# Replacements in a minibinder against a HicB-like antitoxin domain

The target was a HicB-like antitoxin domain-containing protein from the Terrabacteria group.

Target sequence: MKYAVVYERTPNNYCAYAPDLPGCISTGKTWDDVREMIQEAITFHLEDMAENGEPVLLPRMSVGDAMAYHVESLSQAGEDIPDLETTFGTVEVEVATATSTAAPA

Starting binder sequence: GPNVEKIKVEFEFKDGKSISVEAEVSNFNEEGAEKFVEKAKEALKEYGKKSLRGPKVHLKFAKKDGDFDVSDLISMLRRLERELKKLENQ

All structures and changes in binding described here were computed, and none was measured.

## The binder's second helix and the preceding loop

Design 1 combined Glu81Val and Glu88Arg, and its predicted affinity declined. Both positions lay in the binder's second helix. Glu81 had hydrogen-bonded to target Ser62 and the backbone of Val63 and Gly64, at the start of a helix, where an acidic group is well suited. Glu88 had formed a salt bridge with target Lys2. Neither new side chain could reproduce these bonds, but the variant had no reliable pose to show which loss mattered.

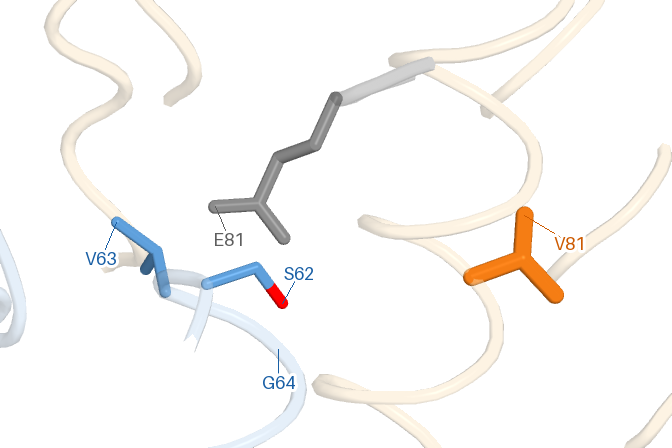
Glu81Val is overlaid on the earlier pose near target Ser62, Val63 and Gly64, with the old side chain gray, the new one orange and target residues blue. Throughout, dashed lines are the polar contacts of just the one model drawn; the description keeps to bonds found in a majority of the models.

In design 2, Phe68His and Glu88Ala rendered the binder much less sticky toward the target in the prediction. Phe68, in a binder loop, had rested against target Val71 and Leu74. Histidine is smaller and more polar and may have suited that greasy surface poorly, while alanine could not pair with target Lys2. The binding geometry was uncertain.

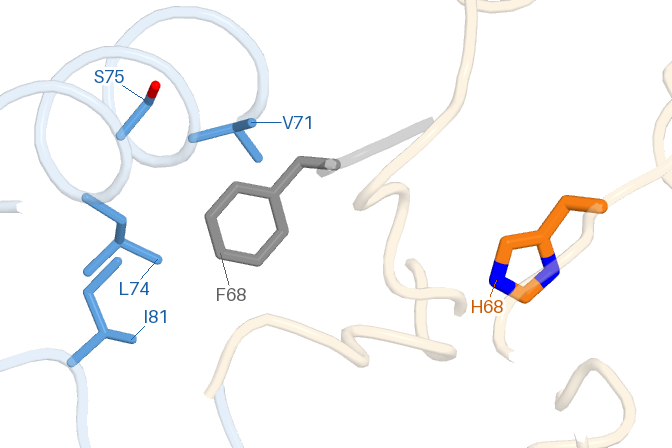
Phe68His is overlaid on the earlier pose beside target Val71, Leu74, Ser75 and Ile81.

Design 3 paired Lys60Arg with Phe68Tyr, which was predicted to be detrimental to binding. Lys60, in the binder's third strand, had only grazed target Glu85, and arginine preserved its charge. Tyrosine added a hydroxyl to the ring that had lain against target Val71 and Leu74. With no dependable pose, the contacts left the cost of these conservative replacements unexplained.

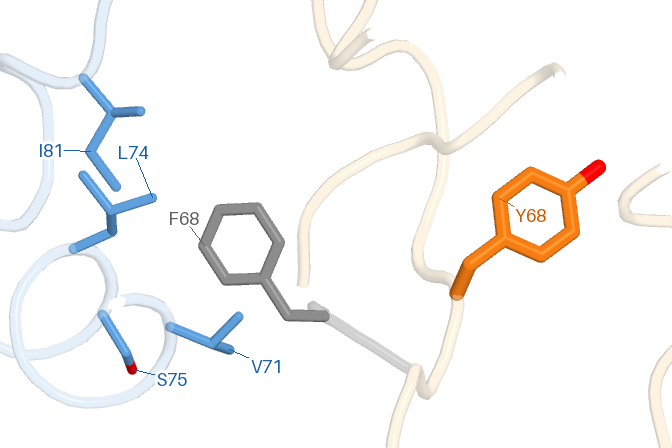
Phe68Tyr is overlaid on the earlier pose beside target Val71, Leu74, Ser75 and Ile81.

Following Glu12Ala and Glu81Pro in design 4, computed affinity fell far below that of the running best. Glu12, in the binder's first strand, had made only marginal contact with target Arg35. Proline removed the side-chain hydrogen bonds from Glu81 to target residues 62 to 64 and may also have distorted the binder's helix. The variant could not be placed with confidence.

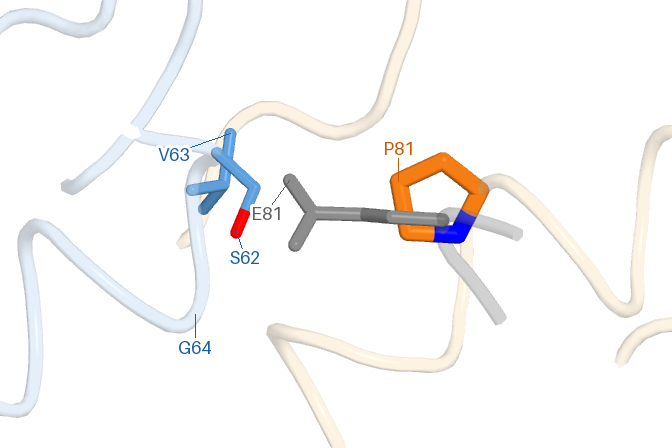
Glu81Pro is overlaid on the earlier pose near target Ser62, Val63 and Gly64.

Ile74Tyr and Arg78Pro, applied in design 5, yielded a much looser predicted binder. In the second helix, Ile74 had fitted against target Met67 and Ala68, and Arg78 had formed a salt bridge with target Asp65. No clear pose emerged. Tyrosine may have been too bulky, and proline both removed the charge and risked breaking the helix.

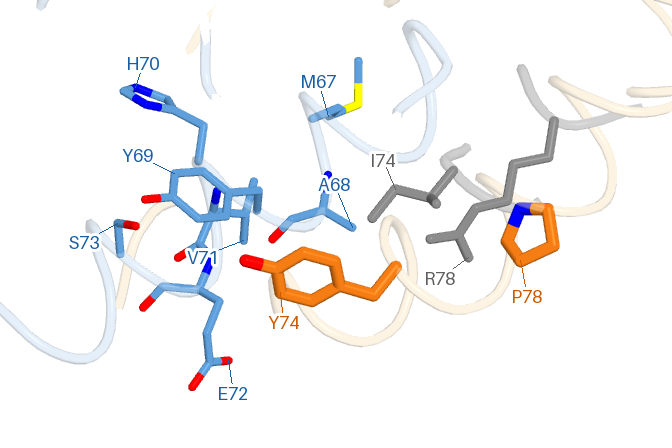
Ile74Tyr and Arg78Pro are overlaid on the earlier pose along target Met67 to Ser73.

For design 6, carrying Leu59Lys and Phe68Asn, predicted affinity dropped steeply. Leu59, in the third strand, had contacted target Met67 and Phe88 while its backbone paired with target Thr86. Putting a charge there and a small amide in place of Phe68 plausibly weakened both hydrophobic patches, although the pose was unresolved. The starting design remained the running best.

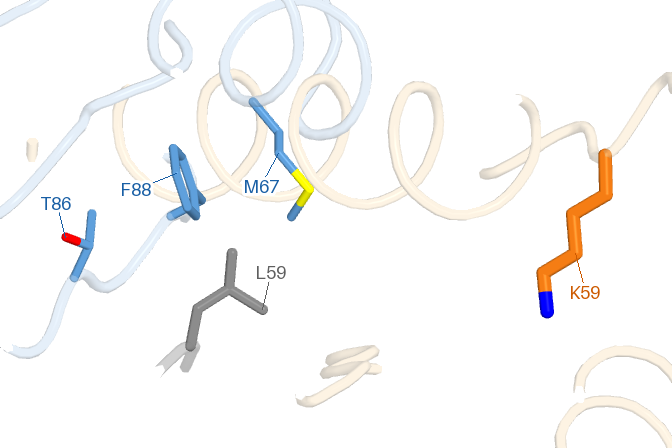
Leu59Lys is overlaid on the earlier pose among target Met67, Thr86 and Phe88.

## The strand edge and the neighbouring helix

In design 7, Ala23Lys and Phe61Tyr made the binder stickier toward the target in the model. Position 23, in the binder's second strand, had no persistent target contact before or after. Phe61, in the third strand, had touched only target Thr86. Tyr61 lay along target Asp83, Leu84, Glu85 and Thr86, hydrogen-bonded to Thr86 and paired its backbone with Leu84.

A ring bearing a hydroxyl suits such a partly polar strand edge, and the extended pairing suggested that tyrosine was responsible, though it was not tested alone. Both replacements were carried forward in the new running best.

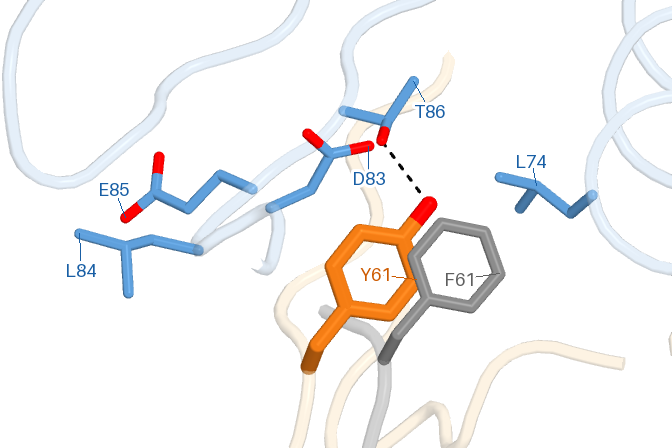
Phe61Tyr is shown with target Leu74 and Asp83 to Thr86.

Design 8 added Lys60Arg and Glu81Asp, a pair predicted to be strongly detrimental. In the running best, Lys60 rested against target Glu85, and Glu81 still bonded to target Ser62, Val63 and Gly64. Both charges were preserved, but aspartate may have been too short for those bonds, or arginine may have fitted the strand less well. No trustworthy pose distinguished these possibilities.

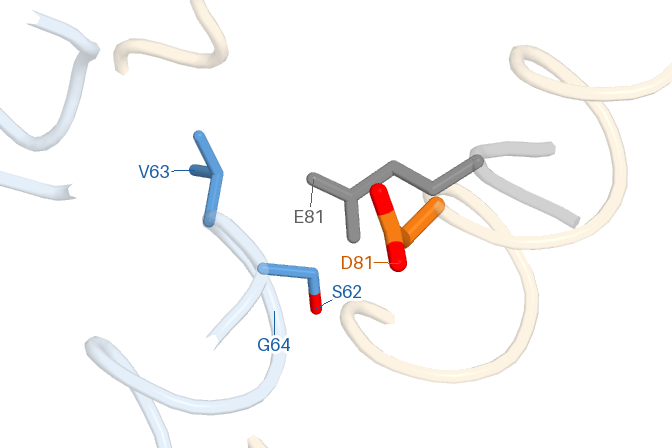
Glu81Asp is overlaid on the earlier pose near target Ser62, Val63 and Gly64.

After Tyr61Phe and Arg78Gln in design 9, computed affinity decreased sharply. The binder shifted, and the restored Phe61 again touched only target Thr86, without the hydrogen bond to it or the backbone pairing with Leu84. Gln78 stayed against target Gly64 but exchanged the salt bridge with Asp65 for a neutral hydrogen bond. This supported a role for the tyrosine hydroxyl, although the lost charge could also have contributed.

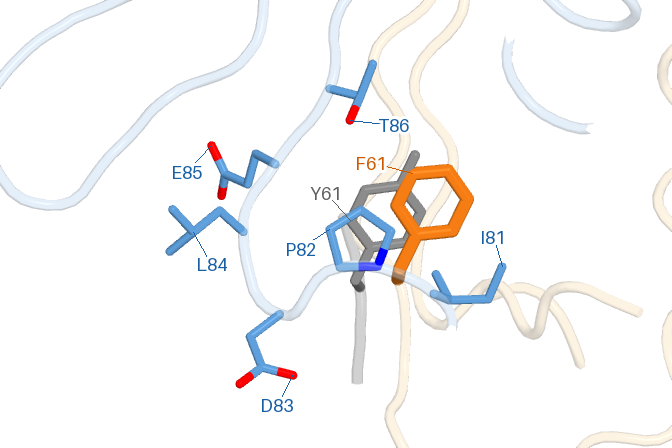
Tyr61Phe is shown beside target Ile81 to Thr86.

## Packing around the target helix

Pro55Lys and Val70Pro, applied in design 10, gave a far looser predicted binder. Pro55, in the third strand, had contacted target Val63, and Val70, in the second helix, had contacted target Val71. Lysine brought a charge to a nonpolar contact, and proline may have altered the local backbone. Both explanations remained tentative because the pose was uncertain.

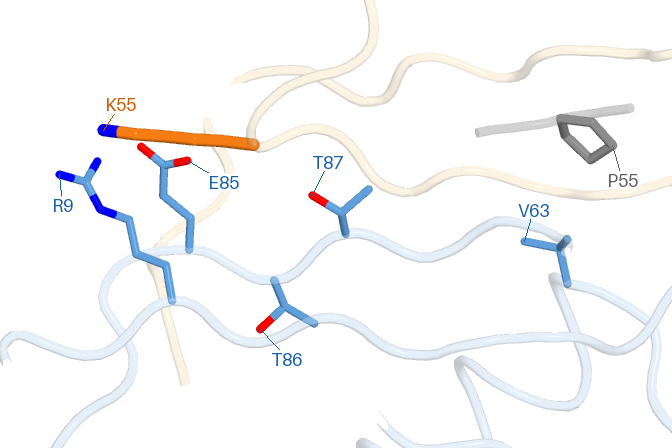
Pro55Lys is overlaid on the earlier pose with target Arg9, Val63 and Glu85 to Thr87.

For design 11, with Pro2Lys and Leu77His, predicted affinity declined greatly. Pro2, near the binder's amino terminus, had touched target Leu74, while Leu77 in the second helix had lain against target Gly64. Glycine allows a close approach between helices, which a rigid, polar imidazole may have hindered. The variant had no convincing pose, and the lysine's share was unknown.

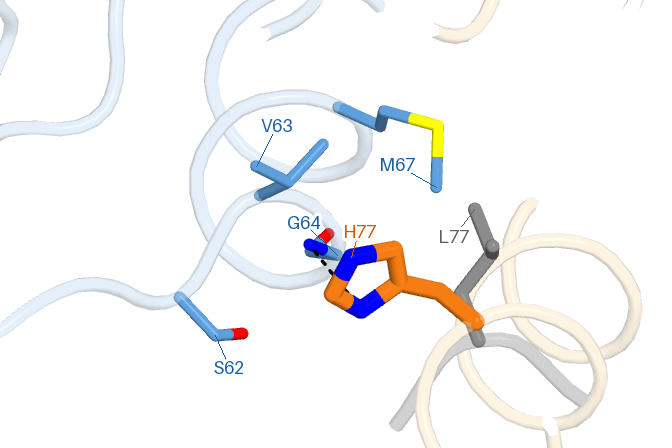
Leu77His is shown with target Ser62, Val63, Gly64 and Met67.

In design 12, Val57Ala and Glu81Asp left the binder much less sticky in the prediction. Val57, in the third strand, had contacted target Met67 and Phe88 and paired with the Phe88 backbone. Alanine offers less hydrophobic surface and favors strands less, while aspartate again shortened the side chain that had reached target Ser62. No reliable pose was found. Both designs containing Asp81 had now fared badly, but neither isolated it.

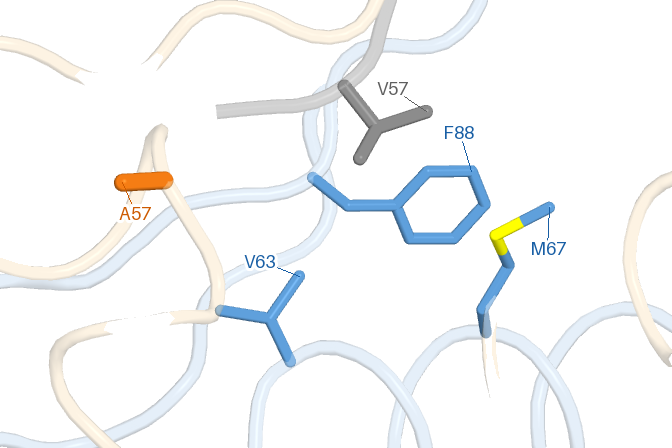
Val57Ala is overlaid on the earlier pose among target Val63, Met67 and Phe88.

## Along the binder's third strand

Design 13 combined Arg53His and Leu73Tyr, which was computed to be detrimental to binding. His53 kept the backbone-mediated hydrogen bond that Arg53 had made with target Lys2. In the second helix, Leu73 had sat against target Met67, whereas Tyr73 scarcely reached it. Binder Tyr61 also traded contact with target Asp83 for Ile81. Poorer packing on the methionine was a plausible cause.

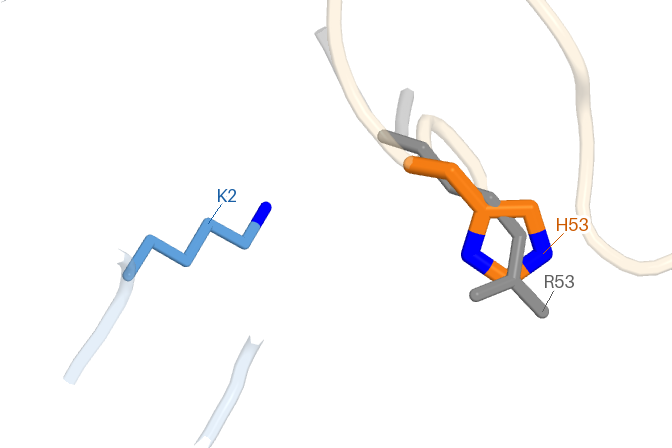
Arg53His is shown beside target Lys2.

With Leu59Val and Lys60His in design 14, predicted affinity decreased relative to the running best. Val59 retained the backbone pairing with target Thr86 and the contact with Phe88. His60, however, only brushed target residues 83 to 85, where lysine had rested against the acidic Glu85. Binder Tyr61 lost its contacts with target Asp83 and Glu85 and its hydrogen bond to Thr86. This apparent loosening of the strand edge may have outweighed a regained salt bridge between binder Glu88 and target Lys2.

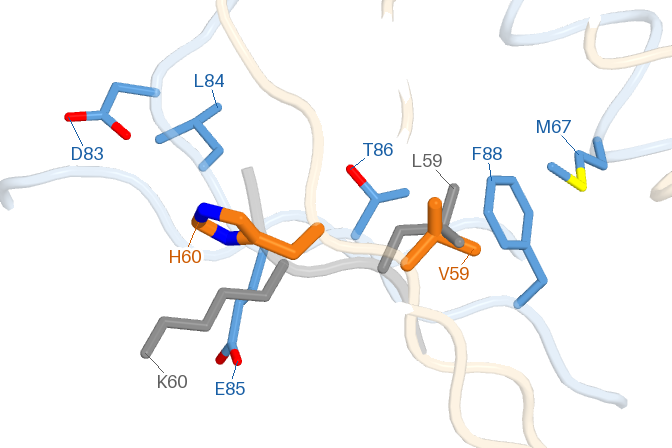
Leu59Val and Lys60His are shown with target Met67, Asp83 to Thr86 and Phe88.

Arg53Asp and Lys60Phe, applied in design 15, yielded a much looser modelled binder. The bond from position 53 to target Lys2 had involved the backbone, so the effect of reversing the charge was unclear. Phenylalanine removed a positive charge beside target Glu85, in an acidic stretch that probably suited lysine better. The complex could not be modelled with confidence.

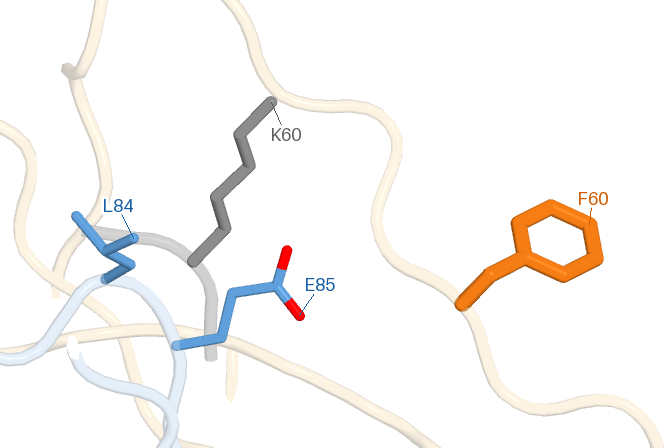
Lys60Phe is overlaid on the earlier pose beside target Leu84 and Glu85.

For design 16, bearing Arg53Phe and His58Glu, expected affinity fell markedly. Phenylalanine replaced the charged side chain near target Lys2. His58 had hydrogen-bonded to target Thr87, and glutamate may have lost that bond while bringing a negative charge toward the target's acidic strand. No dependable pose was available to check this.

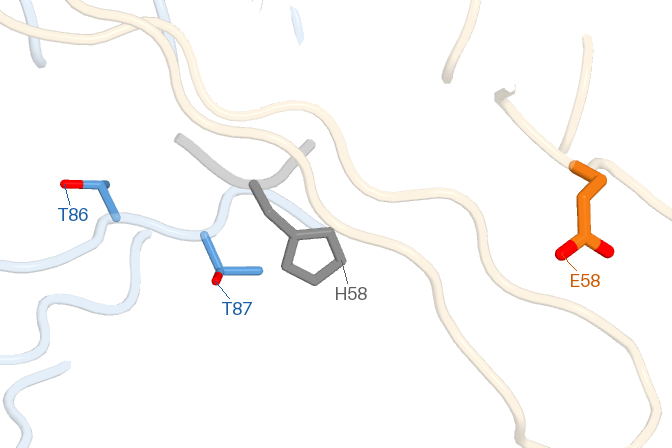
His58Glu is overlaid on the earlier pose beside target Thr86 and Thr87.

In design 17, Leu59Ser and Tyr61Asn rendered the binder far less sticky in the computation. Leu59 had contacted target Phe88, and Tyr61 had covered target Asp83 to Thr86. The pose was unresolved, but such small polar side chains probably buried too little surface to support the strand pairing. Design 7 remained the running best.

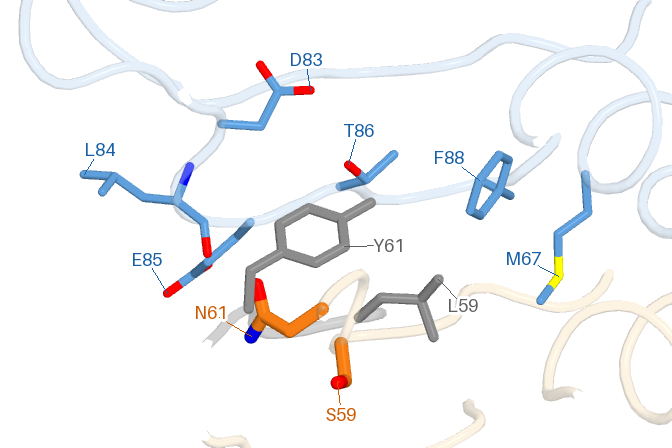
Leu59Ser and Tyr61Asn are overlaid on the earlier pose with target Met67, Asp83 to Thr86 and Phe88.

## The start of the target helix

Design 18 paired Pro55Leu with Glu81Ala, which was predicted to be highly beneficial to binding. Leu55 kept proline's contact with target Val63 through a larger side chain better suited to a strand. Ala81 gave up the hydrogen bonds to target residues 62 to 64, and the binder shifted so that the alanine lay against target Met67 and Ala68.

Binder Ile74 moved from target Met67 to Val71 and Leu74, and binder Phe68 gained contact with target Ile81. Binder Leu73 lost contact with target Met67, and Tyr61 with target Asp83. Binder Glu88, about two helical turns beyond position 81, took over the hydrogen bonds to target Ser62, Val63 and Gly64. A small residue at 81 may thus have let the helix settle into a better register, although the contribution of Leu55 could not be separated. Both replacements were retained.

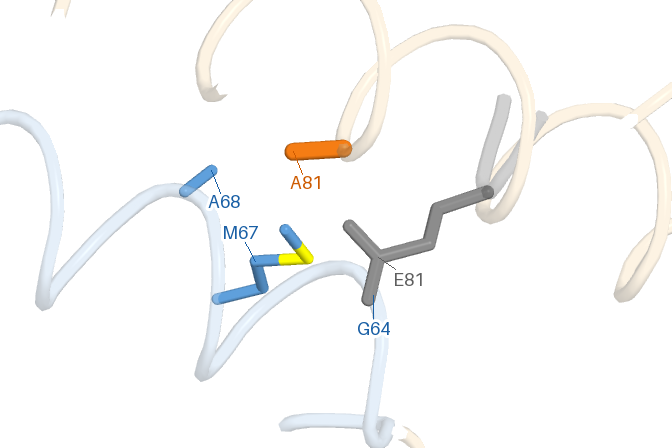
Glu81Ala is shown with target Gly64, Met67 and Ala68, with the old binder overlaid on the new pose.

## The assembled interface

Design 18 was the best overall, with a confidently modelled interface and far stronger predicted binding than the start. It carried Ala23Lys, Pro55Leu, Phe61Tyr and Glu81Ala.

Final binder sequence: GPNVEKIKVEFEFKDGKSISVEKEVSNFNEEGAEKFVEKAKEALKEYGKKSLRGLKVHLKYAKKDGDFDVSDLISMLRRLARELKKLENQ

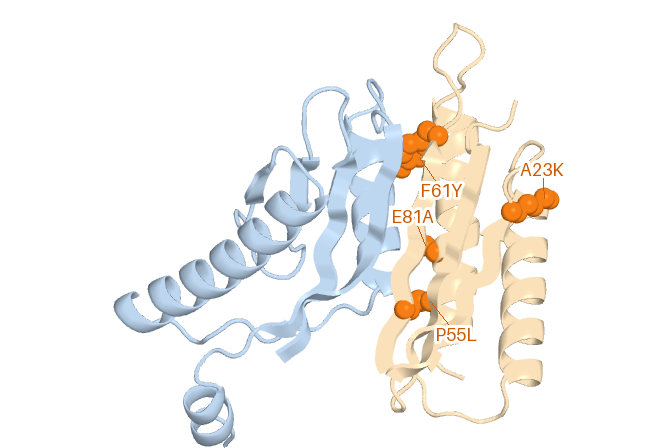
The whole final complex is shown with the target pale blue, the binder pale orange and side chains that differ from the start as orange spheres.

## What the target wants from a binder

The predictions favored a binder strand paired with the target's strand edge, with binder Val57, Leu59 and Tyr61 bonded through the backbone to target Phe88, Thr86 and Leu84, respectively. The preferred side chains were hydrophobic at binder positions 55, 57 and 59, lysine at 60 beside target Glu85, and histidine at 58 and tyrosine at 61 for hydrogen bonds to target Thr87 and Thr86.

Against the target helix, they favored a nonpolar binder face of Ile74, Leu77, Leu80 and a small Ala81, covering target Met67, Ala68, Val71 and Leu74. Binder Phe68 and Val70 extended this packing to target Ile81. Polar contacts lined the edge, with binder Arg78 pairing with target Glu72, Lys85 with target Asp65, and Glu88 bonding to the start of the target helix. The acidic group at that site did not have to come from position 81.

The predictions disfavored prolines in the binder's second helix, polar or charged residues at its hydrophobic contacts, tyrosines at 73 or 74, aspartate at 81, and designs that replaced Lys60 or Tyr61. Because every design changed two residues, these preferences were inferred from pairs and remain provisional for any single position.